Scientist: Which surface of the Vibrio DNA transformation protein does this minibinder cover?

Colleague: A mostly helical patch and its adjoining loops, where hydrophobic side chains lie among charged and polar ones. Every structure and outcome here comes from computation, not from measurement.

Scientist: Here is the target, possibly one domain of the protein: MRAALEVAKAERETQAQAKPDRLKDLPNLRLATERMLKKAGIDTVESLQTLGSVEAYKAVQRTHTAEVSLELLWALEGAIEGKHWSVIPQNRRDELLRHL

And the starting binder: SMSPEEKVEAAEEALERAESGDEEAIREALSVVREVLREIAGSVSEEYKEIVRVNGKIIRVVKKPREFEDKVLKLEFSLNHLEYLLEKMA

In silico complex, binder last:
Amino acid sequence: MRAALEVAKAERETQAQAKPDRLKDLPNLRLATERMLKKAGIDTVESLQTLGSVEAYKAVQRTHTAEVSLELLWALEGAIEGKHWSVIPQNRRDELLRHL
Amino acid sequence: SMSPEEKVEAAEEALERAESGDEEAIREALSVVREVLREIAGSVSEEYKEIVRVNGKIIRVVKKPREFEDKVLKLEFSLNHLEYLLEKMA
Repeated sequence: MRAALEVAKAERETQAQAKPDRLKDLPNLRLATERMLKKAGIDTVESLQTLGSVEAYKAVQRTHTAEVSLELLWALEGAIEGKHWSVIPQNRRDELLRHL
Repeated sequence: SMSPEEKVEAAEEALERAESGDEEAIREALSVVREVLREIAGSVSEEYKEIVRVNGKIIRVVKKPREFEDKVLKLEFSLNHLEYLLEKMA
């Protein structure tokens, strides 16, 4: 009984490590972008996915002293959707902008 | 050896040449930006702190100047864009 639970726990941990763990490993996101997100309190892939691109962008803007480029908003949306930021259609971008 | 700031400037110059749309210039810019981002990763991953000294004594540590961080972020976005452009050309 206990040995089986230890094996199941180990398998779950191994499977979690096979998926992207870091924000910088998502599309469009890299080390400096990950660091900026972490400063804003967004430090896991799960937390970004739950929060969404618009709220994540707002959180970064609140912790940054100057204007944050909209390129970050597109990068975040792409990262959540698993897509390169450049393929986000204009109507989707307009929708995101309306919720800022 | 170049400072992190000088490396960023070299990458920016390569990006300016790539604005022409020339495929070879775009490939060069991708190579340069990737290498620069790799070389300065340590500088990005550390907390960049400006040390304030009074009479030789450290009294405060503050974050690195914002312009450098913004330039590095722009290089990351530019790299994403260059990858897209080359994919479209293939």

The best design so far is our template. Binder F77, on helix 3, rests against target E71 and L72. If I introduce F77S, what happens to binding?

Colleague: Predicted binding drops sharply, and the mutant has no reliable pose. Serine probably leaves bare the surface that the ring covers.

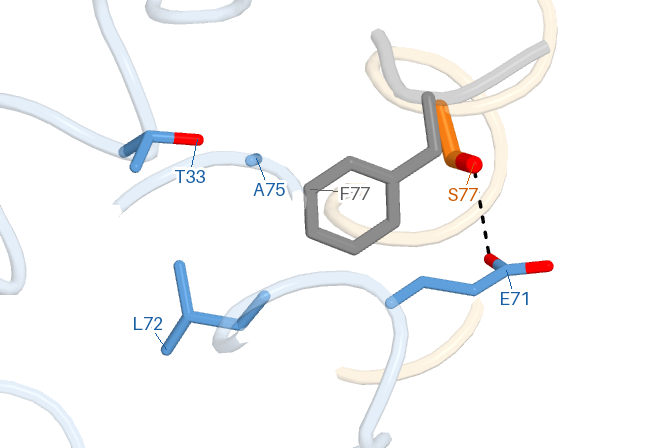
F77S near target T33, E71, L72 and A75, with the old side chain gray, the new one orange and target residues blue. Dashes in these pictures mark polar contacts in a single prediction; the text follows the consensus of the predictions, so the two can differ.

Scientist: Binder N80 hydrogen-bonds to target R30 and the N28 and H84 backbone or side-chain groups, and touches W85. What would you expect from N80D?

Colleague: Expect weaker binding, with no dependable placement. Aspartate might seem to suit R30, but it cannot donate a hydrogen bond as the amide can, and its charge may be costly to bury.

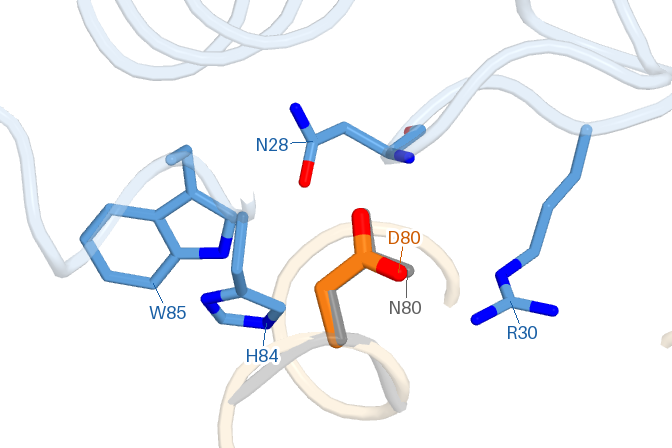
N80D laid onto the earlier pose, near target N28, R30, H84 and W85.

Scientist: On the binder, A41 in helix 2 grazes target L31, loop residues E46 and Y48 graze R35, and L73 lies against A32, T33 and M36. Is A41E/E46P/Y48S/L73M worse than the template?

Colleague: No, it's predicted to be better and becomes the template. E41 touches target L31 and forms a salt bridge with R30, while M73 keeps T33 and M36. P46 and S48 make no lasting contact, and binder R66 loses its hydrogen bond to target H64. The salt bridge may help, but no swap can be credited alone.

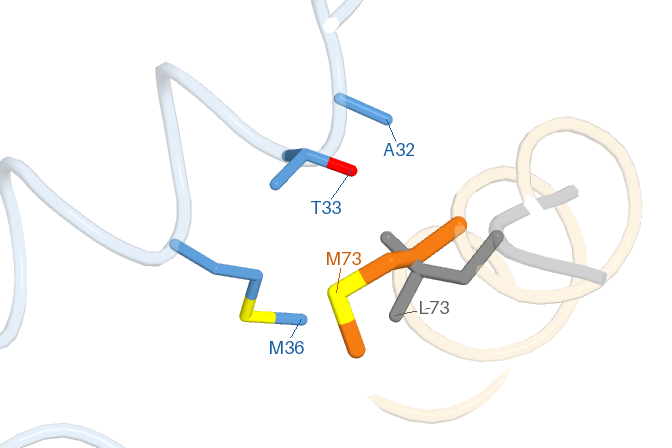
L73M beside target A32, T33 and M36.

Scientist: Binder R66 now bonds to the target's T63 backbone, D70 to H64, and N80 to the N28 backbone, while F77 meets E71 and L72. Does R66H/D70E/F77M/N80D bind better?

Colleague: No, worse in the model. H66 keeps T63, E70 bonds to the target's S69 backbone, M77 touches E71, A75 and W85, and D80 pairs with R30. But binder E76 loses a hydrogen bond to target T33, and Y84 leaves S86. The new contacts apparently don't make up for what is disturbed.

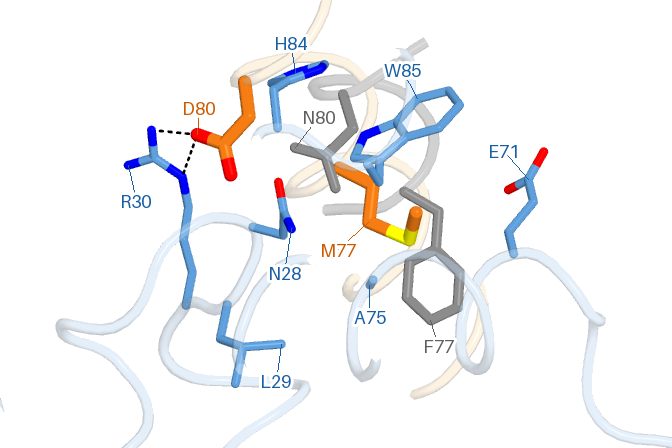
N80D and F77M among target N28, R30, E71, A75, H84 and W85.

Scientist: Binder L79 leans on target R30, and N80 contacts N28 and W85. I claim L79V/N80R is the better binder. Agree or disagree?

Colleague: Disagree; it's predicted to bind worse. The pose shifts and V79 loses steady contact. R80 bonds to the target's L29 and H84 backbone but sits close to R30. Repulsion between the arginines and valine's shorter reach could both contribute.

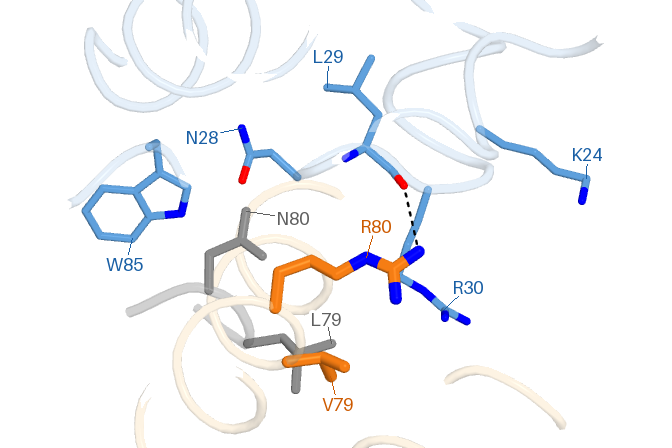
N80R and L79V near target N28, L29, R30 and W85.

Scientist: Binder D70 bonds to target H64, and F77 covers E71 and L72. Suppose I introduce D70F/F77K?

Colleague: Computed binding falls steeply, with no trustworthy pose. Lysine puts a charge against the target's hydrophobic L72, and phenylalanine cannot keep the bond to H64. Either could hurt.

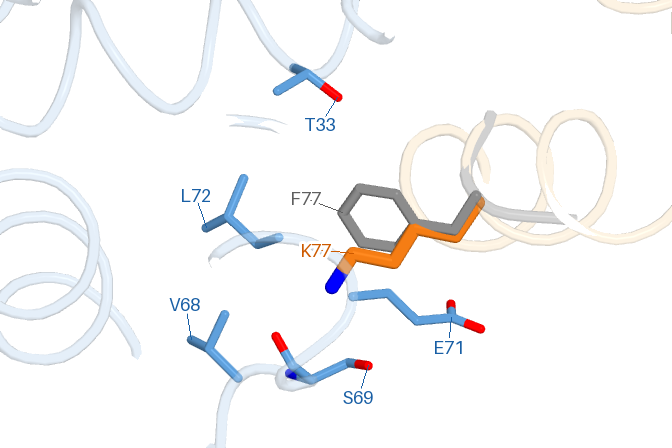
F77K laid onto the earlier pose, near target T33, S69, E71 and L72.

Scientist: What would you expect from N80S, given that binder N80 bonds to the target's N28 backbone and touches W85?

Colleague: Expect stronger binding, so it joins the template. S80 makes only a backbone hydrogen bond to target H84, but binder F77 gains T33 and A75, and R66 gains T65. Binder D70 lets go of H64, and Y84 of S86. A small, neutral residue may let the helix settle better around F77.

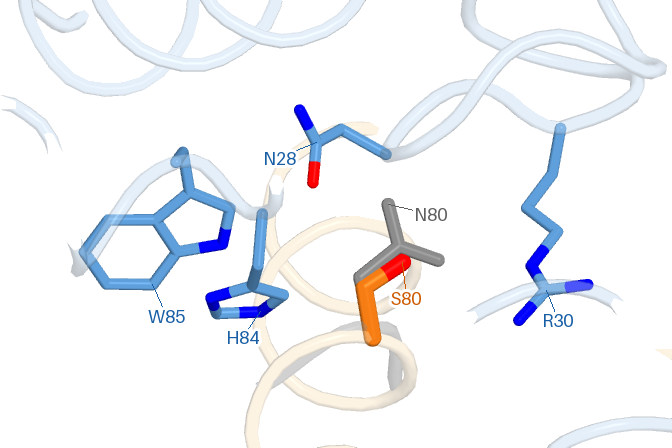
N80S with the old binder laid onto the new pose, near target N28, R30, H84 and W85.

Scientist: Binder K49, in a loop, has no regular contact, and D70 now only brushes target H64 and E67 through S69. Is K49E/D70S worse?

Colleague: No, the prediction improves, and both swaps carry forward. S70 hydrogen-bonds to target H64 and the E67 backbone. A small hydroxyl plausibly suits that loop better than an acid does. E49 still makes no steady contact, though an effect of its charge can't be excluded.

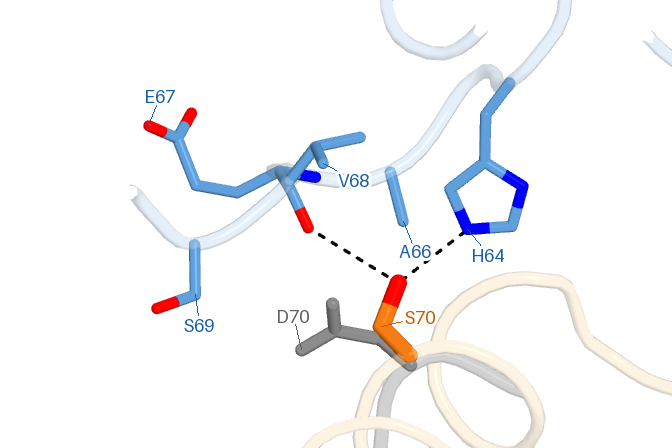
D70S beside target H64, A66, E67, V68 and S69.

Scientist: Binder M73 sits on target T33 and M36, and H81 on W85. Does M73I/H81D improve binding?

Colleague: No, it's modelled as worse. I73 trades target T33 for A32, and D81 still touches W85, but binder F77 loses its backbone bond to W85. Branched isoleucine may fit less well, or aspartate may be a poor neighbor for tryptophan.

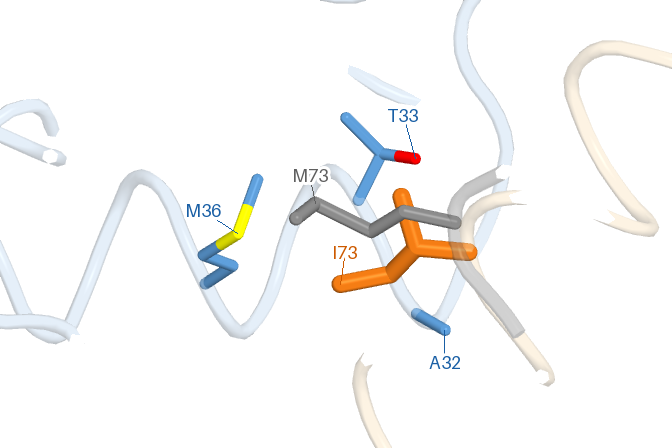
M73I beside target A32, T33 and M36.

Scientist: Binder Y84 lies across target S86 and V87. My claim is that Y84I beats the template.

Colleague: I disagree; predicted binding is far worse. I84 touches target H84 instead, and although binder F77 gains packing against W85, that evidently doesn't compensate. Isoleucine probably lacks the ring's reach and breadth.

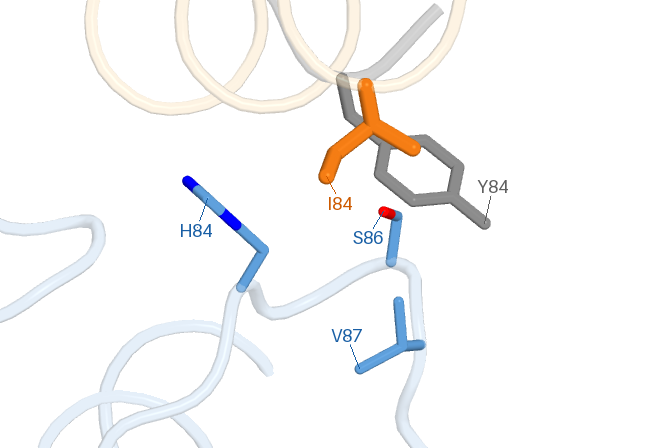
Y84I near target H84, S86 and V87.

Scientist: Binder V72 touches target A32. F77 now contacts T33, E71, L72 and A75, with a backbone bond to W85. What happens with V72S/F77L?

Colleague: Binding decreases greatly in the prediction. S72 hardly reaches target A32, and L77 keeps only E71 and L72. Both swaps shrink nonpolar contact, the likely cost.

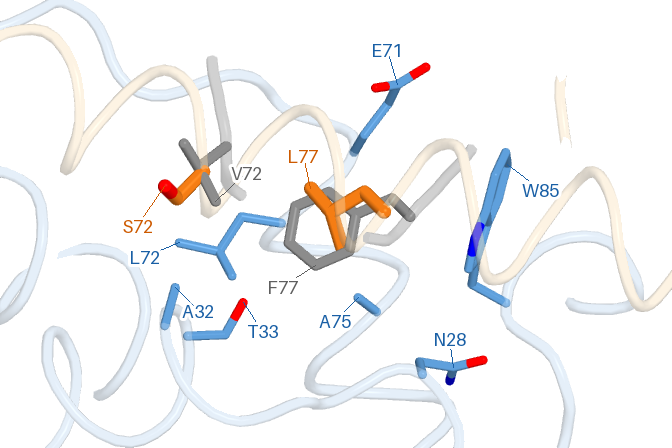
F77L and V72S among target A32, T33, E71, L72, A75 and W85.

Scientist: And what would you expect if Y84L replaced the binder tyrosine resting on target S86 and V87?

Colleague: Weaker binding is expected. Like isoleucine, leucine touches target H84 instead, while binder F77 gains W85. The penalty is milder, for reasons the contacts don't reveal, but hydrophobicity alone seems insufficient here.

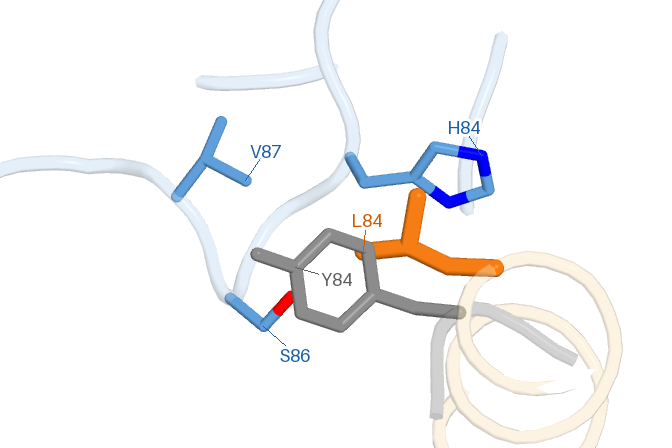
Y84L near target H84, S86 and V87.

Scientist: Binder R66 touches target H64, bonds to it through the backbone and sits near the like-charged K39. F77 spans T33, E71, L72 and A75. Is R66F/F77L worse?

Colleague: Yes, far worse by prediction. F66 touches H64 without the bond, and L77 keeps only E71, though binder M73 picks up target L72. I suspect the lost ring at 77, but leucine there always comes with another swap.

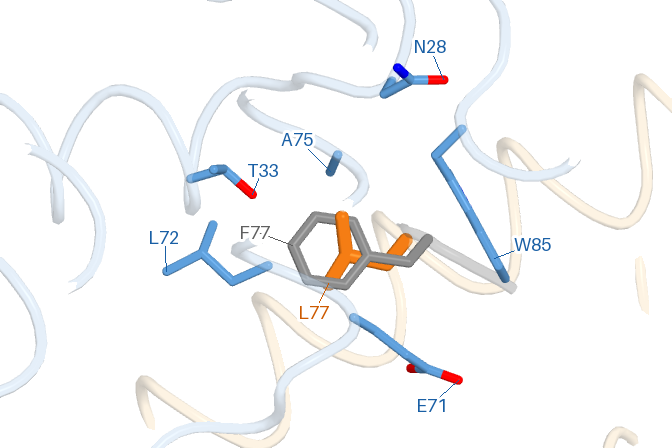
F77L among target T33, E71, L72, A75 and W85.

Scientist: Does R66I bind better, replacing that binder arginine next to target H64 and K39?

Colleague: No, the prediction is about the same, so the template stays. I66 keeps the backbone bond and touches target H64 and T65. Removing the like charge brings no clear gain, which suggests arginine's charge matters little here.

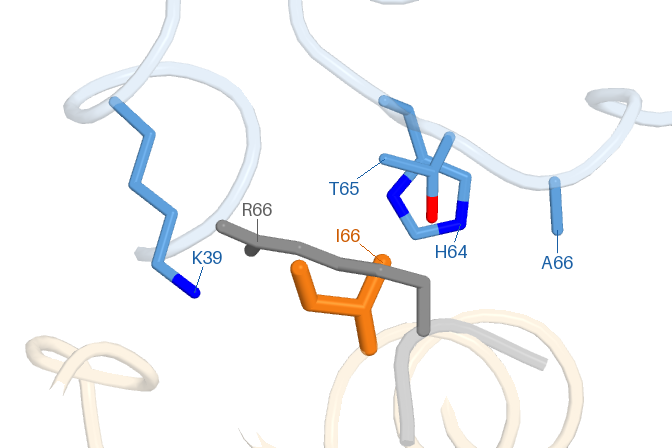
R66I near target K39, H64, T65 and A66.

Scientist: Binder E67 skims target A66, and E83 forms a salt bridge with R30. E67F/E83A is better: agree or disagree?

Colleague: Disagree; it's computed to be much worse, without a credible pose. Alanine cannot pair with R30, which is the simplest explanation, though the added phenylalanine may also interfere.

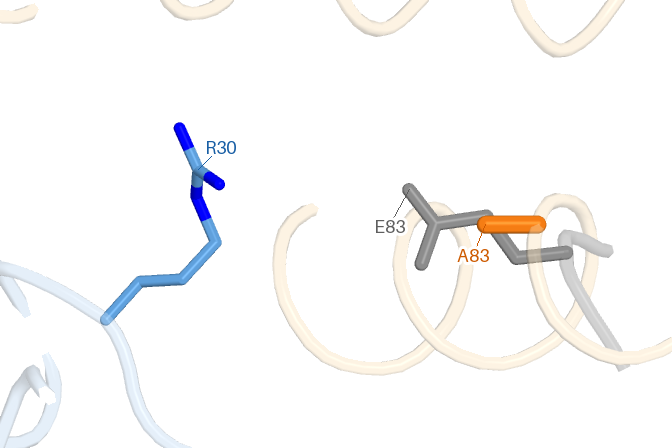
E83A opposite target R30.

Scientist: Binder M73 contacts target T33 and M36, and K74 contacts S69. Say I introduce M73H/K74G. What happens?

Colleague: Predicted binding falls a long way, and no clear pose emerges. Histidine is more polar and less pliable than methionine, and glycine tends to destabilize helices, so both are plausible causes.

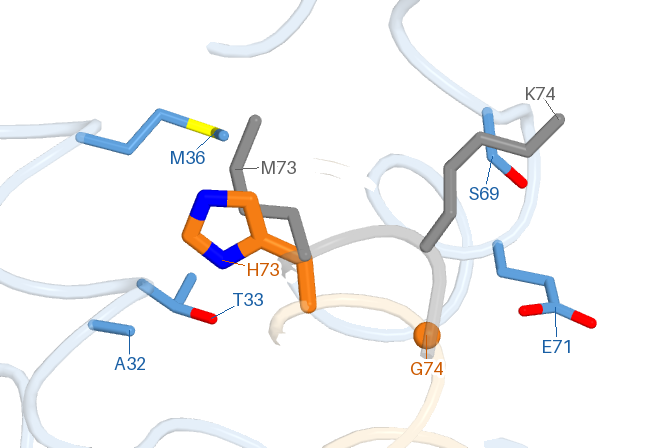
M73H and K74G near target A32, T33, M36, S69 and E71.

Scientist: Binder P46 has no stable contact, while E69 touches target M36 and forms a salt bridge with K39. What would you expect from P46E/E69Q?

Colleague: Expect stronger binding; this becomes the template. Q69 keeps M36 without the salt bridge, the restored E46 grazes target R35, and binder V44 gains A32. Removing proline may relax the loop, or a neutral amide may suit M36 better. The contacts don't settle which.

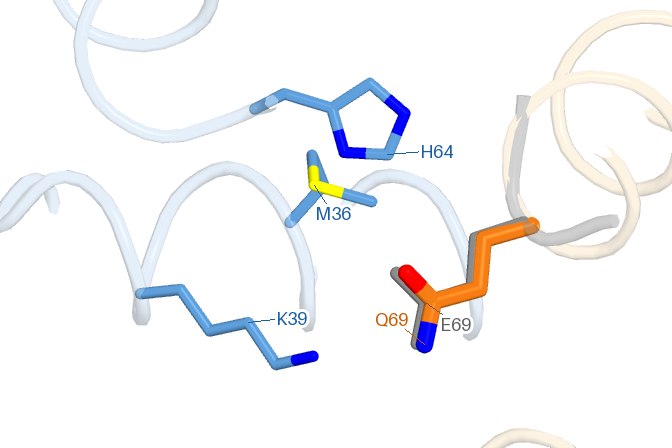
E69Q near target M36, K39 and H64.

Scientist: Binder E41 touches target L31, R66 touches H64 and A66, F77 fills its patch around L72, and Y84 meets H84 and V87. Is E41Y/R66S/F77Y/Y84T worse?

Colleague: Yes, much worse in the model. Y41 keeps L31, and Y77 keeps its packing, adding W85 and a hydrogen bond to T33. But S66 and T84 scarcely touch the target, and binder S70 and S80 lose bonds to E67 and H84. Losing Y84 fits the earlier mutants, so tyrosine at 77 need not be the cause.

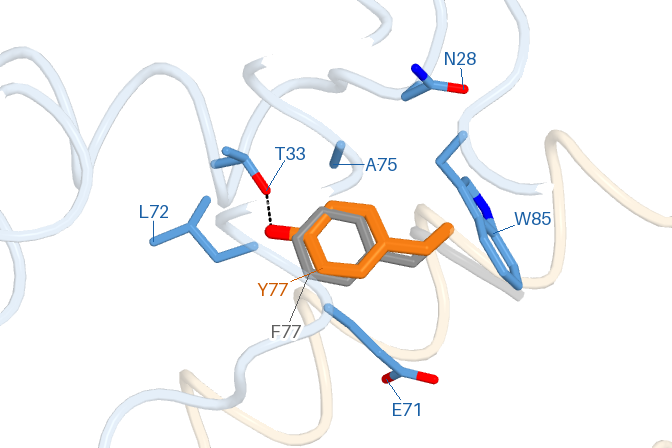
F77Y among target T33, E71, L72, A75 and W85.

Scientist: Binder H81 rests against target W85. Does H81D alone bind better?

Colleague: No, it's predicted to be far worse. D81 still touches W85, so the contacts alone don't explain it. A ring probably suits tryptophan's surface better than a carboxylate, which prefers water.

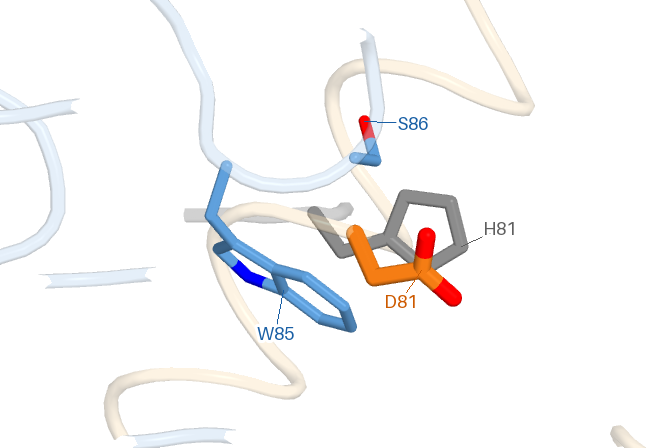
H81D beside target W85 and S86.

Scientist: Which design comes out best overall?

Colleague: The template carrying A41E/Y48S/K49E/E69Q/D70S/L73M/N80S, with binder position 46 back to glutamate. It has a confidently modelled interface and is predicted to bind far better than the start.

Its sequence is: SMSPEEKVEAAEEALERAESGDEEAIREALSVVREVLREIEGSVSEESEEIVRVNGKIIRVVKKPREFQSKVMKLEFSLSHLEYLLEKMA

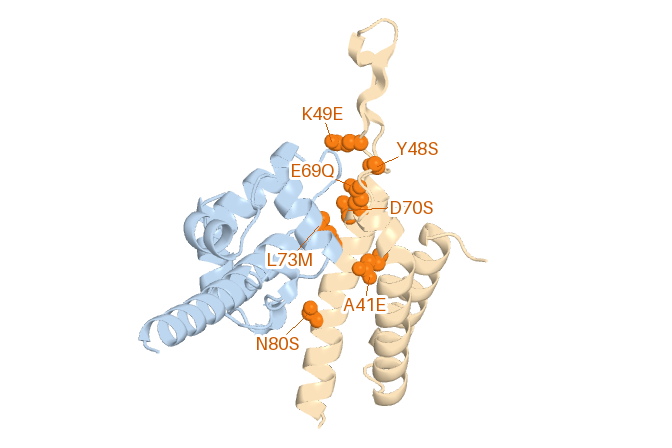
The final complex, with the target pale blue, the binder pale orange and side chains that differ from the start as orange spheres.

Scientist: So what does this target want from a binder?

Colleague: The predictions favor a ring-rich face on helix 3: F77 against target T33, E71, L72 and A75, H81 against W85, and Y84 against H84 and V87. Nonpolar binder V72 and M73 cover target A32, T33 and M36, though the evidence for them comes from combined swaps.

Around these, the models favor serine at binder 80 and, less certainly, serine at 70 and glutamine at 69. Binder E83 pairs with target R30, and E47 with R35 and K39. Binder E76 hydrogen-bonds to the target backbone from L31 to T33, but is never varied. Position 66 accepts isoleucine as well as arginine.

The predictions argue against a small polar residue at binder 77, aliphatic replacements at 84, aspartate at 81 and charge at 80. They also suggest that an extra salt bridge is a poor trade if it disturbs the packing of those rings.